The target is a LysM domain-containing protein from an unclassified member of Candidatus Gastranaerophilales, and the chain used here may be only one domain of it. LysM domains are best known for binding cell-wall sugars such as peptidoglycan.

Target sequence: MVDFNRVNDALENGANESDEVKIELITLSGIQNYTIEAGMTIKEFKETYDLDNVKIVNEDGDVMRSNDLFEADGKYFTSTPKKNG

The site pairs strand residues (E24, I26, T27, I31, K55, V57 and K75 through S79) with loop residues (L28, G30, N58 through G61, V63, D73, G74 and K82). It is a greasy, partly aromatic surface, I26, L28, V57 and F77 among it, edged by acids and lysines. The binder is a 93-residue helical minibinder.

Starting binder: SSEKKKKILEGAVRKLKRIIEIAFDGNEGEEFKSLLYQIYEKNEDNPEEFIEYLKLFAKFLIIEARDQGMDVEELKEELEEVIEELKEEIKKS

Predicted complex (target, then binder):
Amino acid sequence: MVDFNRVNDALENGANESDEVKIELITLSGIQNYTIEAGMTIKEFKETYDLDNVKIVNEDGDVMRSNDLFEADGKYFTSTPKKNG
Amino acid sequence: SSEKKKKILEGAVRKLKRIIEIAFDGNEGEEFKSLLYQIYEKNEDNPEEFIEYLKLFAKFLIIEARDQGMDVEELKEELEEVIEELKEEIKKS
């Protein structure tokens, strides 16, 4: 069902033709891959995927802010807020 | 070779597994080990990517340990040491 030829055409025609970015999100449920619109904010991502109660942490270990953007081919980590102790 | 690199990765996984078992209580420790194995399985053919995921995983472990009131300096040093040794062993292989 997946049309691999169309993916290859997009890459050949512009290298960065698509206004989409790919990210990986490391969670306790496993590694999740997302293709999202370039310019989507952390807030928009959380709303889209129903992740309002998780923190998204970047490669530097910093919690991403609501208005931050994902970087292309970025890797991120979720940290579920837990009670202290 | 590819087989040698896989054995090197397996060695790092065992070291990280032991670190997790010391740092975290049973049920939580099992969840972190499960995630570690998933990271390994998805990257067993790509040691450089495995190392990048381990860096993120290590930061996650530090955050969780701090939330439990642990002294994270020793845990941080142990994780960094395993990752640095892994990087060196992959380079030599």

No binding was measured: structures and effects alike are computed by a structure prediction model. For the starting design, the model finds no placement on the target that can be trusted, so its contacts cannot be read. Each round below changes the current lead, meaning the best design so far, and is judged against it.

The first round brings two mutations, Q38E on helix 2 and K59L on helix 3. What the old Q38 and K59 touch is unknown, for want of a reliable starting pose. The double mutant ranks better and becomes the current lead. E38 now sits against the target's G30 and I31, its side chain hydrogen-bonded to the backbone of I31, while L59 rests on F77. Swapping a charged lysine for a greasy leucine beside an aromatic ring probably helps, but the two changes are not separated here.

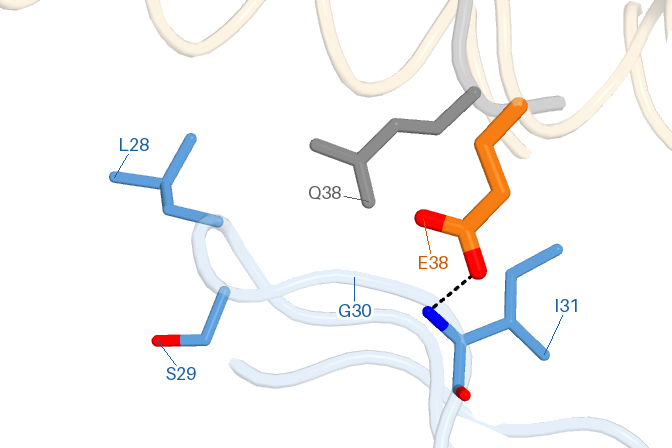
Close-up of Q38E beside target residues L28, S29, G30 and I31, with the old side chain in gray, the new one in orange and the target in blue. Dashes in these pictures mark polar contacts in a single prediction; the text counts only contacts that most of the models share.

Next is Y53R, on helix 3. In the current lead, Y53 hydrogen-bonds to the target's E24 and lies over E24, I26 and K75. With arginine there, predicted binding is greatly reduced, and the lead stays as it was. The model no longer places the binder reliably, so there are no new contacts to read. An added positive charge near K75, with the aromatic ring gone, is a plausible cause.

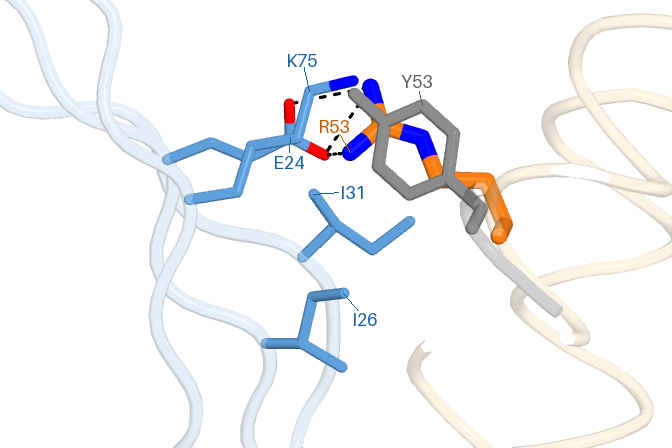
Close-up of Y53R, with target residues E24, I26, I31 and K75.

F57L, also on helix 3, changes a side chain that has no lasting contact with the target. The modelled interface improves, and L57 is carried forward. The leucine does not touch the target steadily either, so the contacts leave this gain unexplained.

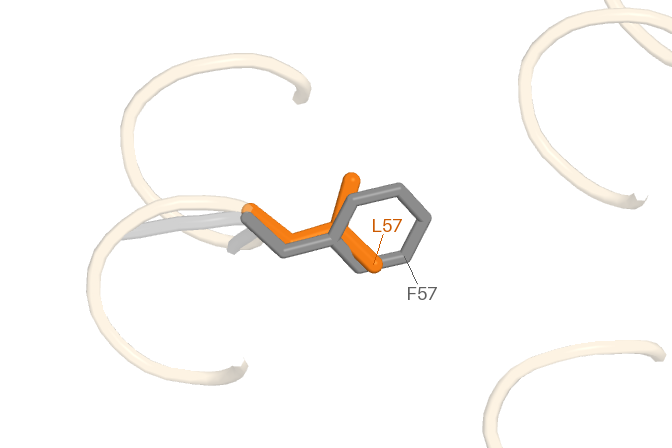
Close-up of F57L, where no target residue is near enough to be drawn.

The following round tries L59I. L59 lies against the target's G61 and F77. The isoleucine version is inferior by the score, and L59 stays. I59 keeps F77 but loses G61, and a branched side chain may simply fit this spot less well. The change also relieves a repulsion between the binder's E52 and the target's E59, which evidently does not make up the difference.

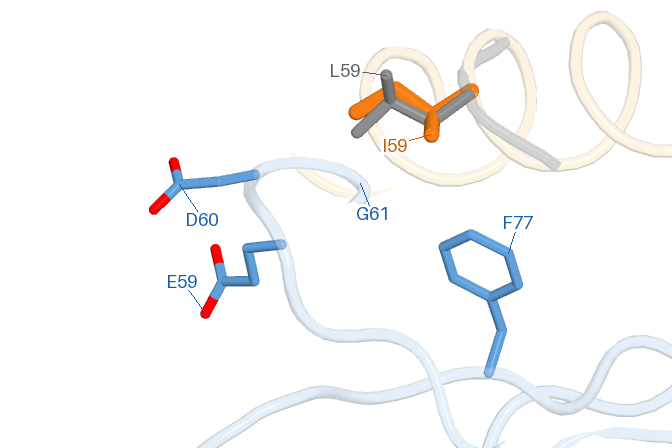
Close-up of L59I, with target residues E59, D60, G61 and F77.

Two mutations then arrive together, E28R on helix 2 and F60Y on helix 3. E28 has no steady partner, whereas F60 is buried against the target's I26, T27, L28, F77 and T78. Predicted binding is essentially unchanged, so the lead is kept. R28 now leans on L28, and Y60 holds all of F60's contacts while adding hydrogen bonds to T78 and to the backbone of L28 and T78. Tyrosine retains the aromatic ring, which probably explains why it is tolerated; the extra hydrogen bonds bring no visible gain.

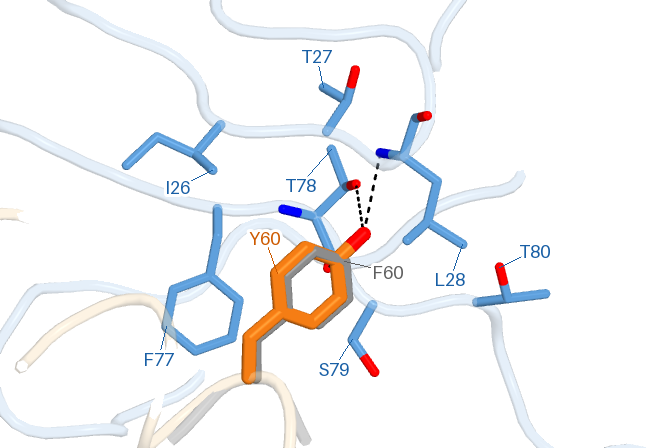
Close-up of F60Y, with target residues I26, T27, L28, F77, T78, S79 and T80.

I39T, on helix 2, alters a residue that only grazes the target's I31. The mutant ranks worse and is dropped. T39 makes the same marginal contact, so the interface offers no clear reason, though a more polar side chain beside isoleucine may be less welcome.

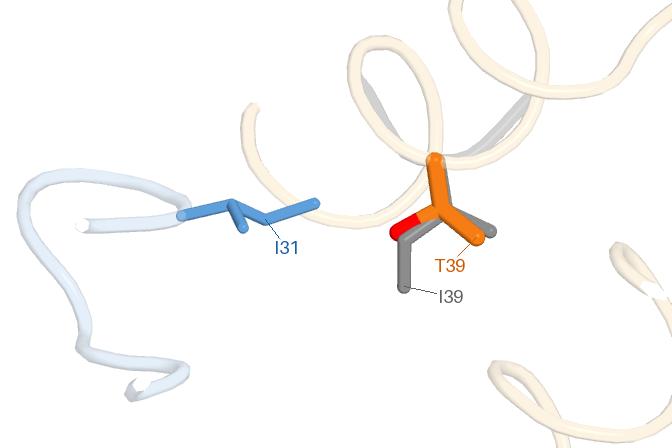
Close-up of I39T, with target residue I31.

At the start of helix 3, E49W replaces an acid that has a slight contact with the target's K75. This design is expected to be a much weaker binder, and E49 remains. The predicted placement is lost, leaving nothing to say about what W49 touches. Trading a negative charge near a lysine for a large, neutral ring is the likely trouble.

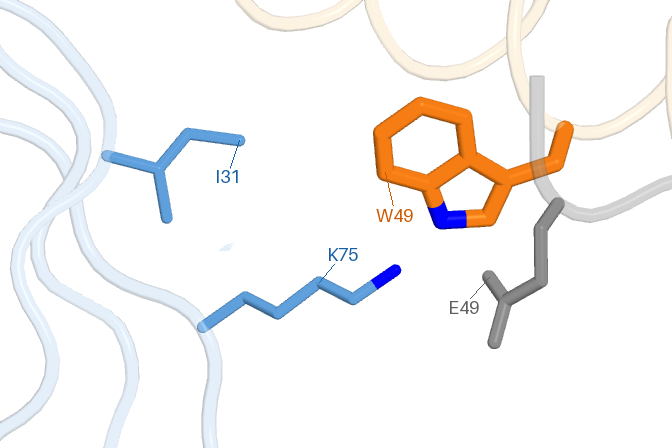
Close-up of E49W, with target residues I31 and K75.

L56F enlarges a helix 3 leucine that lies against the target's I26, E59, K75 and F77. The modelled interface deteriorates, so L56 is retained. F56 still meets I26, E59 and K75 but no longer F77, which suggests that the bulkier ring does not fit the space leucine fills. Here too the repulsion between the binder's E52 and the target's E59 disappears without rescuing the design.

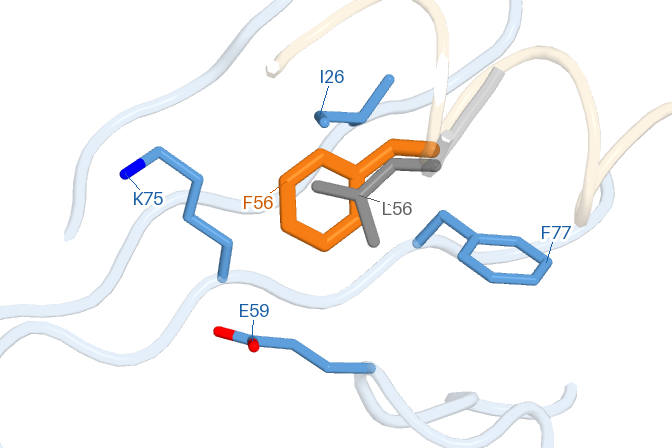
Close-up of L56F, with target residues I26, E59, K75 and F77.

E38T returns to a position from the first round, where E38 touches G30 and I31 and hydrogen-bonds to the backbone of I31. The score barely distinguishes the two designs, and the lead does not change. T38 has only a faint contact with I31 and no hydrogen bond, so the bond that E38 makes seems to add little in the model.

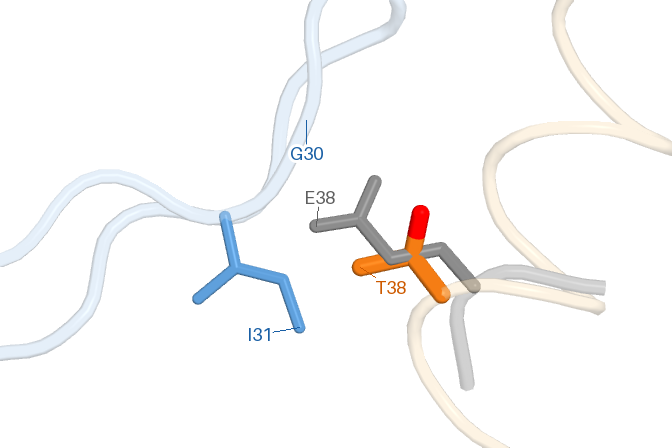
Close-up of E38T, with target residues G30 and I31.

F60P puts proline where F60 covers I26, T27, L28, F77 and T78. Predicted binding falls sharply, and F60 stays. No dependable placement remains. Proline disrupts helices and also removes the aromatic ring, so either effect could be responsible.

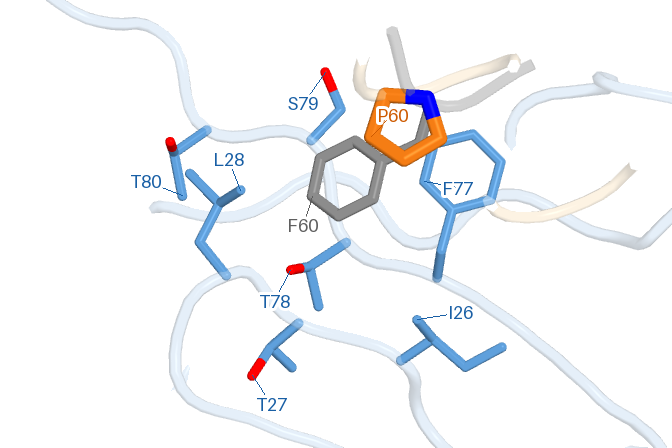
Close-up of F60P, with target residues I26, T27, L28, F77, T78, S79 and T80.

The same substitution is then made at another helix 3 position, Y53P. Y53 hydrogen-bonds to the target's E24 and contacts E24, I26, I31 and K75. The result is far inferior by the score, and the lead stands. Once more the model cannot settle the complex, as might be expected when proline interrupts a helix at the interface.

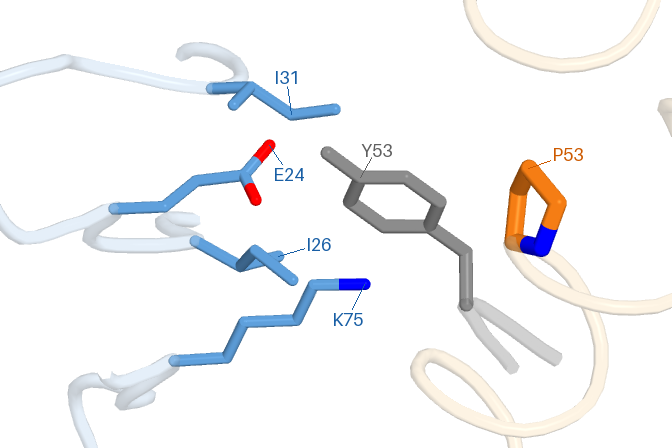
Close-up of Y53P, with target residues E24, I26, I31 and K75.

F60I keeps position 60 greasy but takes away the ring that lies over I26, T27, L28, F77 and T78. It ranks far worse, and F60 is kept. The pose is lost here as well, so I60 has no contacts to report. Hydrophobicity alone appears insufficient, and the flat aromatic ring is probably what counts.

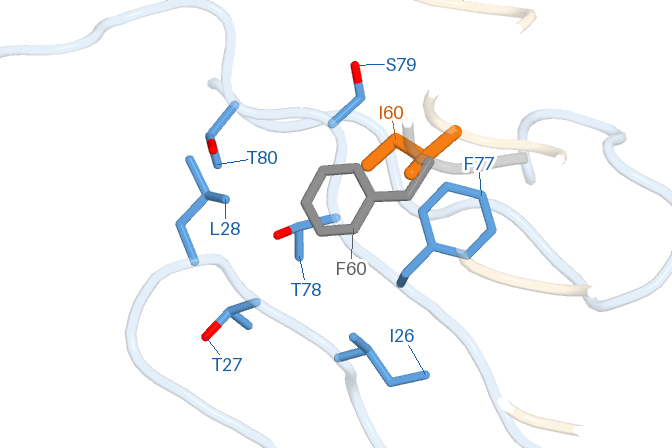
Close-up of F60I, with target residues I26, T27, L28, F77, T78, S79 and T80.

E52R reverses a charge on helix 3, where the binder's E52 sits uncomfortably close to the target's E59, acid against acid. Predicted binding is improved, and R52 joins the lead. It forms a salt bridge with E59, lies against E59 and K75, and hydrogen-bonds to the backbone of D73. Turning a repulsion into an attraction is the natural explanation, even though R52 now has the like-charged K75 nearby.

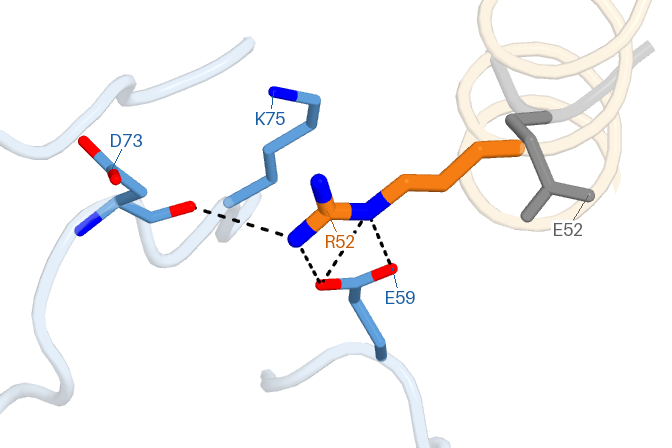
Close-up of E52R, with target residues E59, D73 and K75.

On helix 2, E31Q neutralizes an acid that rests on the target's L28. The mutant is superior by the score and becomes the current lead. Q31 keeps the same contact, and elsewhere the binder's E64 picks up a hydrogen bond to S79. An uncharged side chain may sit more easily on leucine, though the contacts give only weak support for that.

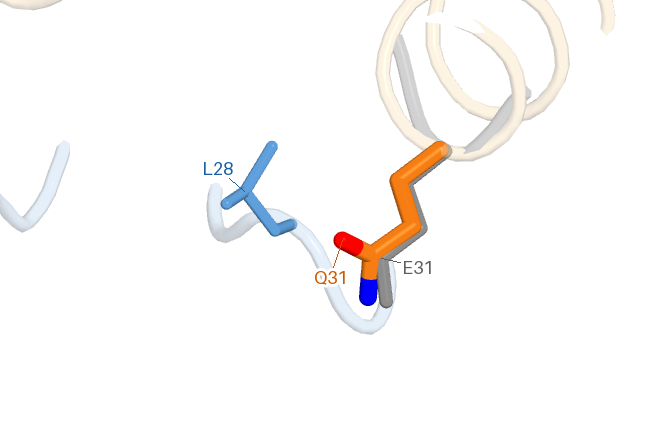
Close-up of E31Q, with target residue L28.

Another pair follows, G11E on helix 1 and I63F on helix 3. G11 has no steady contact with the target, while the binder's I63 touches F77. The pair ranks better and is carried forward. E11 still does not reach the target, but F63 covers V57 and V63 as well as F77, and the binder's Q68 now lies along K82. The larger aromatic side chain offers a sensible reason, although the round does not isolate it from G11E.

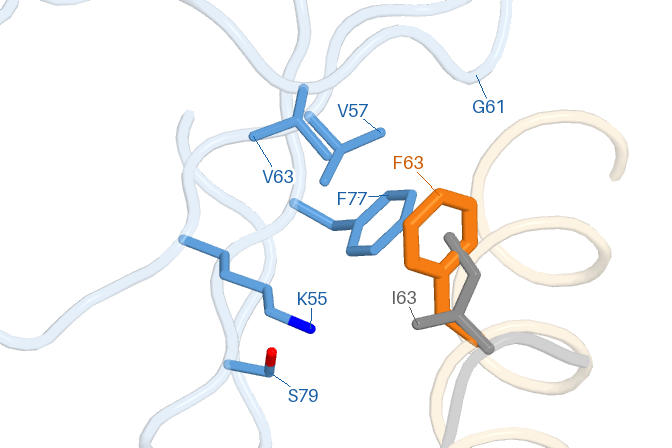
Close-up of I63F, with target residues K55, V57, G61, V63, F77 and S79.

F60Q and E64I are tried together on helix 3. F60 covers I26, T27, L28 and F77, and E64 forms a salt bridge with the target's K82. The double mutant is expected to be a weaker binder, so neither change is kept. Q60 hydrogen-bonds to the backbone of I26 and T78 but retains only F77 of its former contacts, and I64 merely brushes L28 and S79. F63 gains S79, while L56 loses Y76, L59 loses G61 and Q68 loses K82. Lost greasy contact and a lost salt bridge both fit the result, with no way to apportion it.

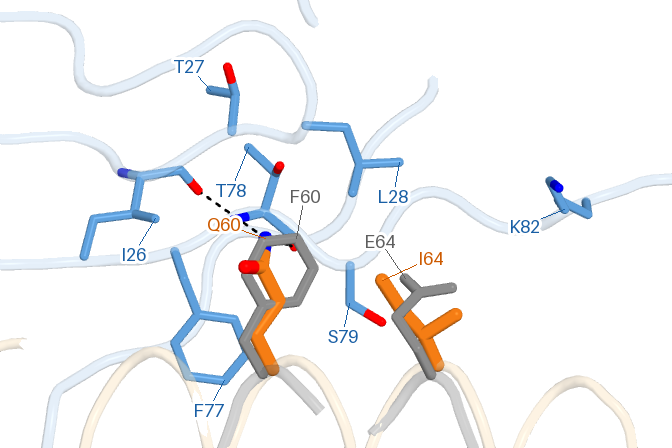
Close-up of F60Q and E64I, with target residues I26, T27, L28, F77, T78, S79 and K82.

V72T and K92R fall on helix 4, where neither original residue has a steady contact with the target. Predicted binding is unchanged, and the lead stays. The new side chains do not reach the target either. A salt bridge between the binder's E28 and K82 disappears, apparently at little cost.

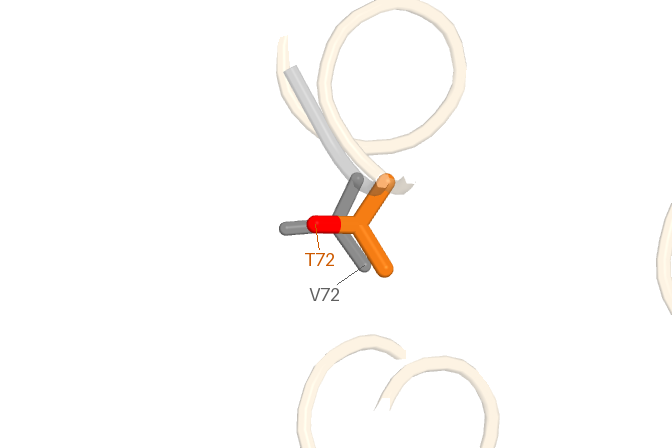
Close-up of V72T, where no target residue is near enough to be drawn.

F60Q returns, this time beside Y37N on helix 2. Y37 has no steady contact, and F60 again covers I26, T27, L28 and F77. This pair ranks worse and is set aside. N37 stays clear of the target; Q60 makes the same backbone hydrogen bonds to I26 and T78 and keeps only F77. F63 gains S79, while E28 and Q68 both lose K82. A polar side chain in a greasy spot is a likely contributor, but Y37N may also matter.

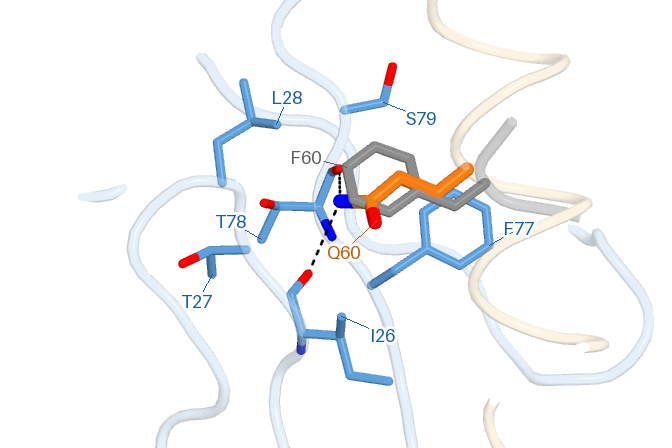
Close-up of F60Q, with target residues I26, T27, L28, F77, T78 and S79.

E64I is then made alone, replacing the acid that pairs with K82. The modelled interface deteriorates, and E64 stays. I64 just grazes S79, Q68 lets go of K82, and E38 loses its hydrogen bond to the backbone of I31. Giving up a charge opposite a lysine for a greasy side chain probably accounts for the drop.

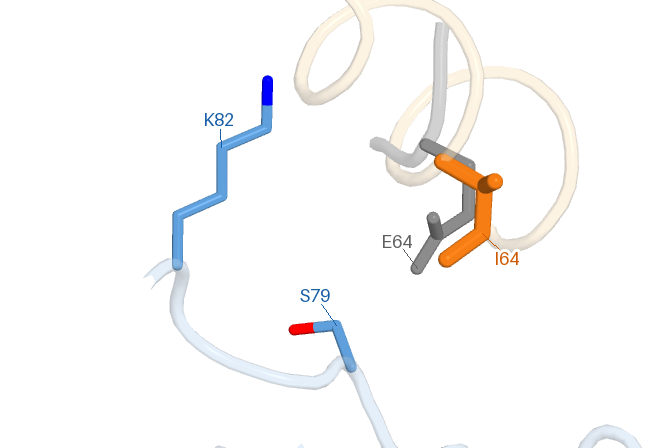
Close-up of E64I, with target residues S79 and K82.

The best design overall is therefore the lead carrying Q38E, K59L, F57L, E52R, E31Q, G11E and I63F. It ranks far better than the start, and the model now places it with confidence.

Final binder: SSEKKKKILEEAVRKLKRIIEIAFDGNEGEQFKSLLYEIYEKNEDNPEEFIRYLKLLALFLIFEARDQGMDVEELKEELEEVIEELKEEIKKS

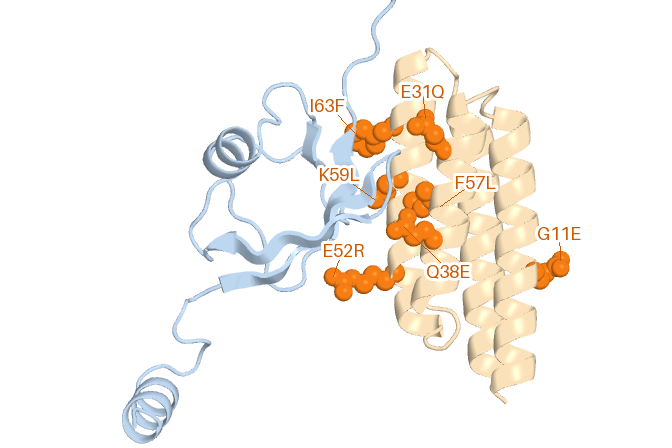
The whole final complex, with the target in pale blue, the binder in pale orange and the side chains that differ from the start as orange spheres.

What this target wants, as far as the predictions go, is a greasy helix 3 with well-matched charges around it. Position 60 is the clearest case: the model favors an aromatic ring over I26, T27, L28 and F77. Phenylalanine serves, and tyrosine looks equivalent in a paired test; isoleucine and proline fare very badly, and glutamine appears only in pairs that rank worse. Y53, set among E24, I26, I31 and K75, tolerates neither arginine nor proline. Leucine is favored at 56 over phenylalanine and at 59 over isoleucine, both against F77. At 63, phenylalanine reaching V57, V63 and F77 looks promising, with the doubt that it came with G11E.

Around that core, the predictions favor charges opposite to the target's: arginine at 52 facing E59, and acids at 64 facing K82 and at 49 near K75. The binder's K42 and D67 also form salt bridges, with E24 and K55, but neither was varied. Helix 2 gives a more modest message. Glutamine beats glutamate at 31 over L28, isoleucine beats threonine at 39, and position 38 accepts glutamate or threonine about equally.

The predictions advise against proline within helix 3, against bulk where leucine already fits, and against giving up the acids that face lysines. They also counsel caution about counting hydrogen bonds, since those added by Y60 or lost with T38 hardly move the ranking. Finally, F57L improves the ranking without touching the target, so positions away from the interface deserve attention too, even when the contacts cannot say why.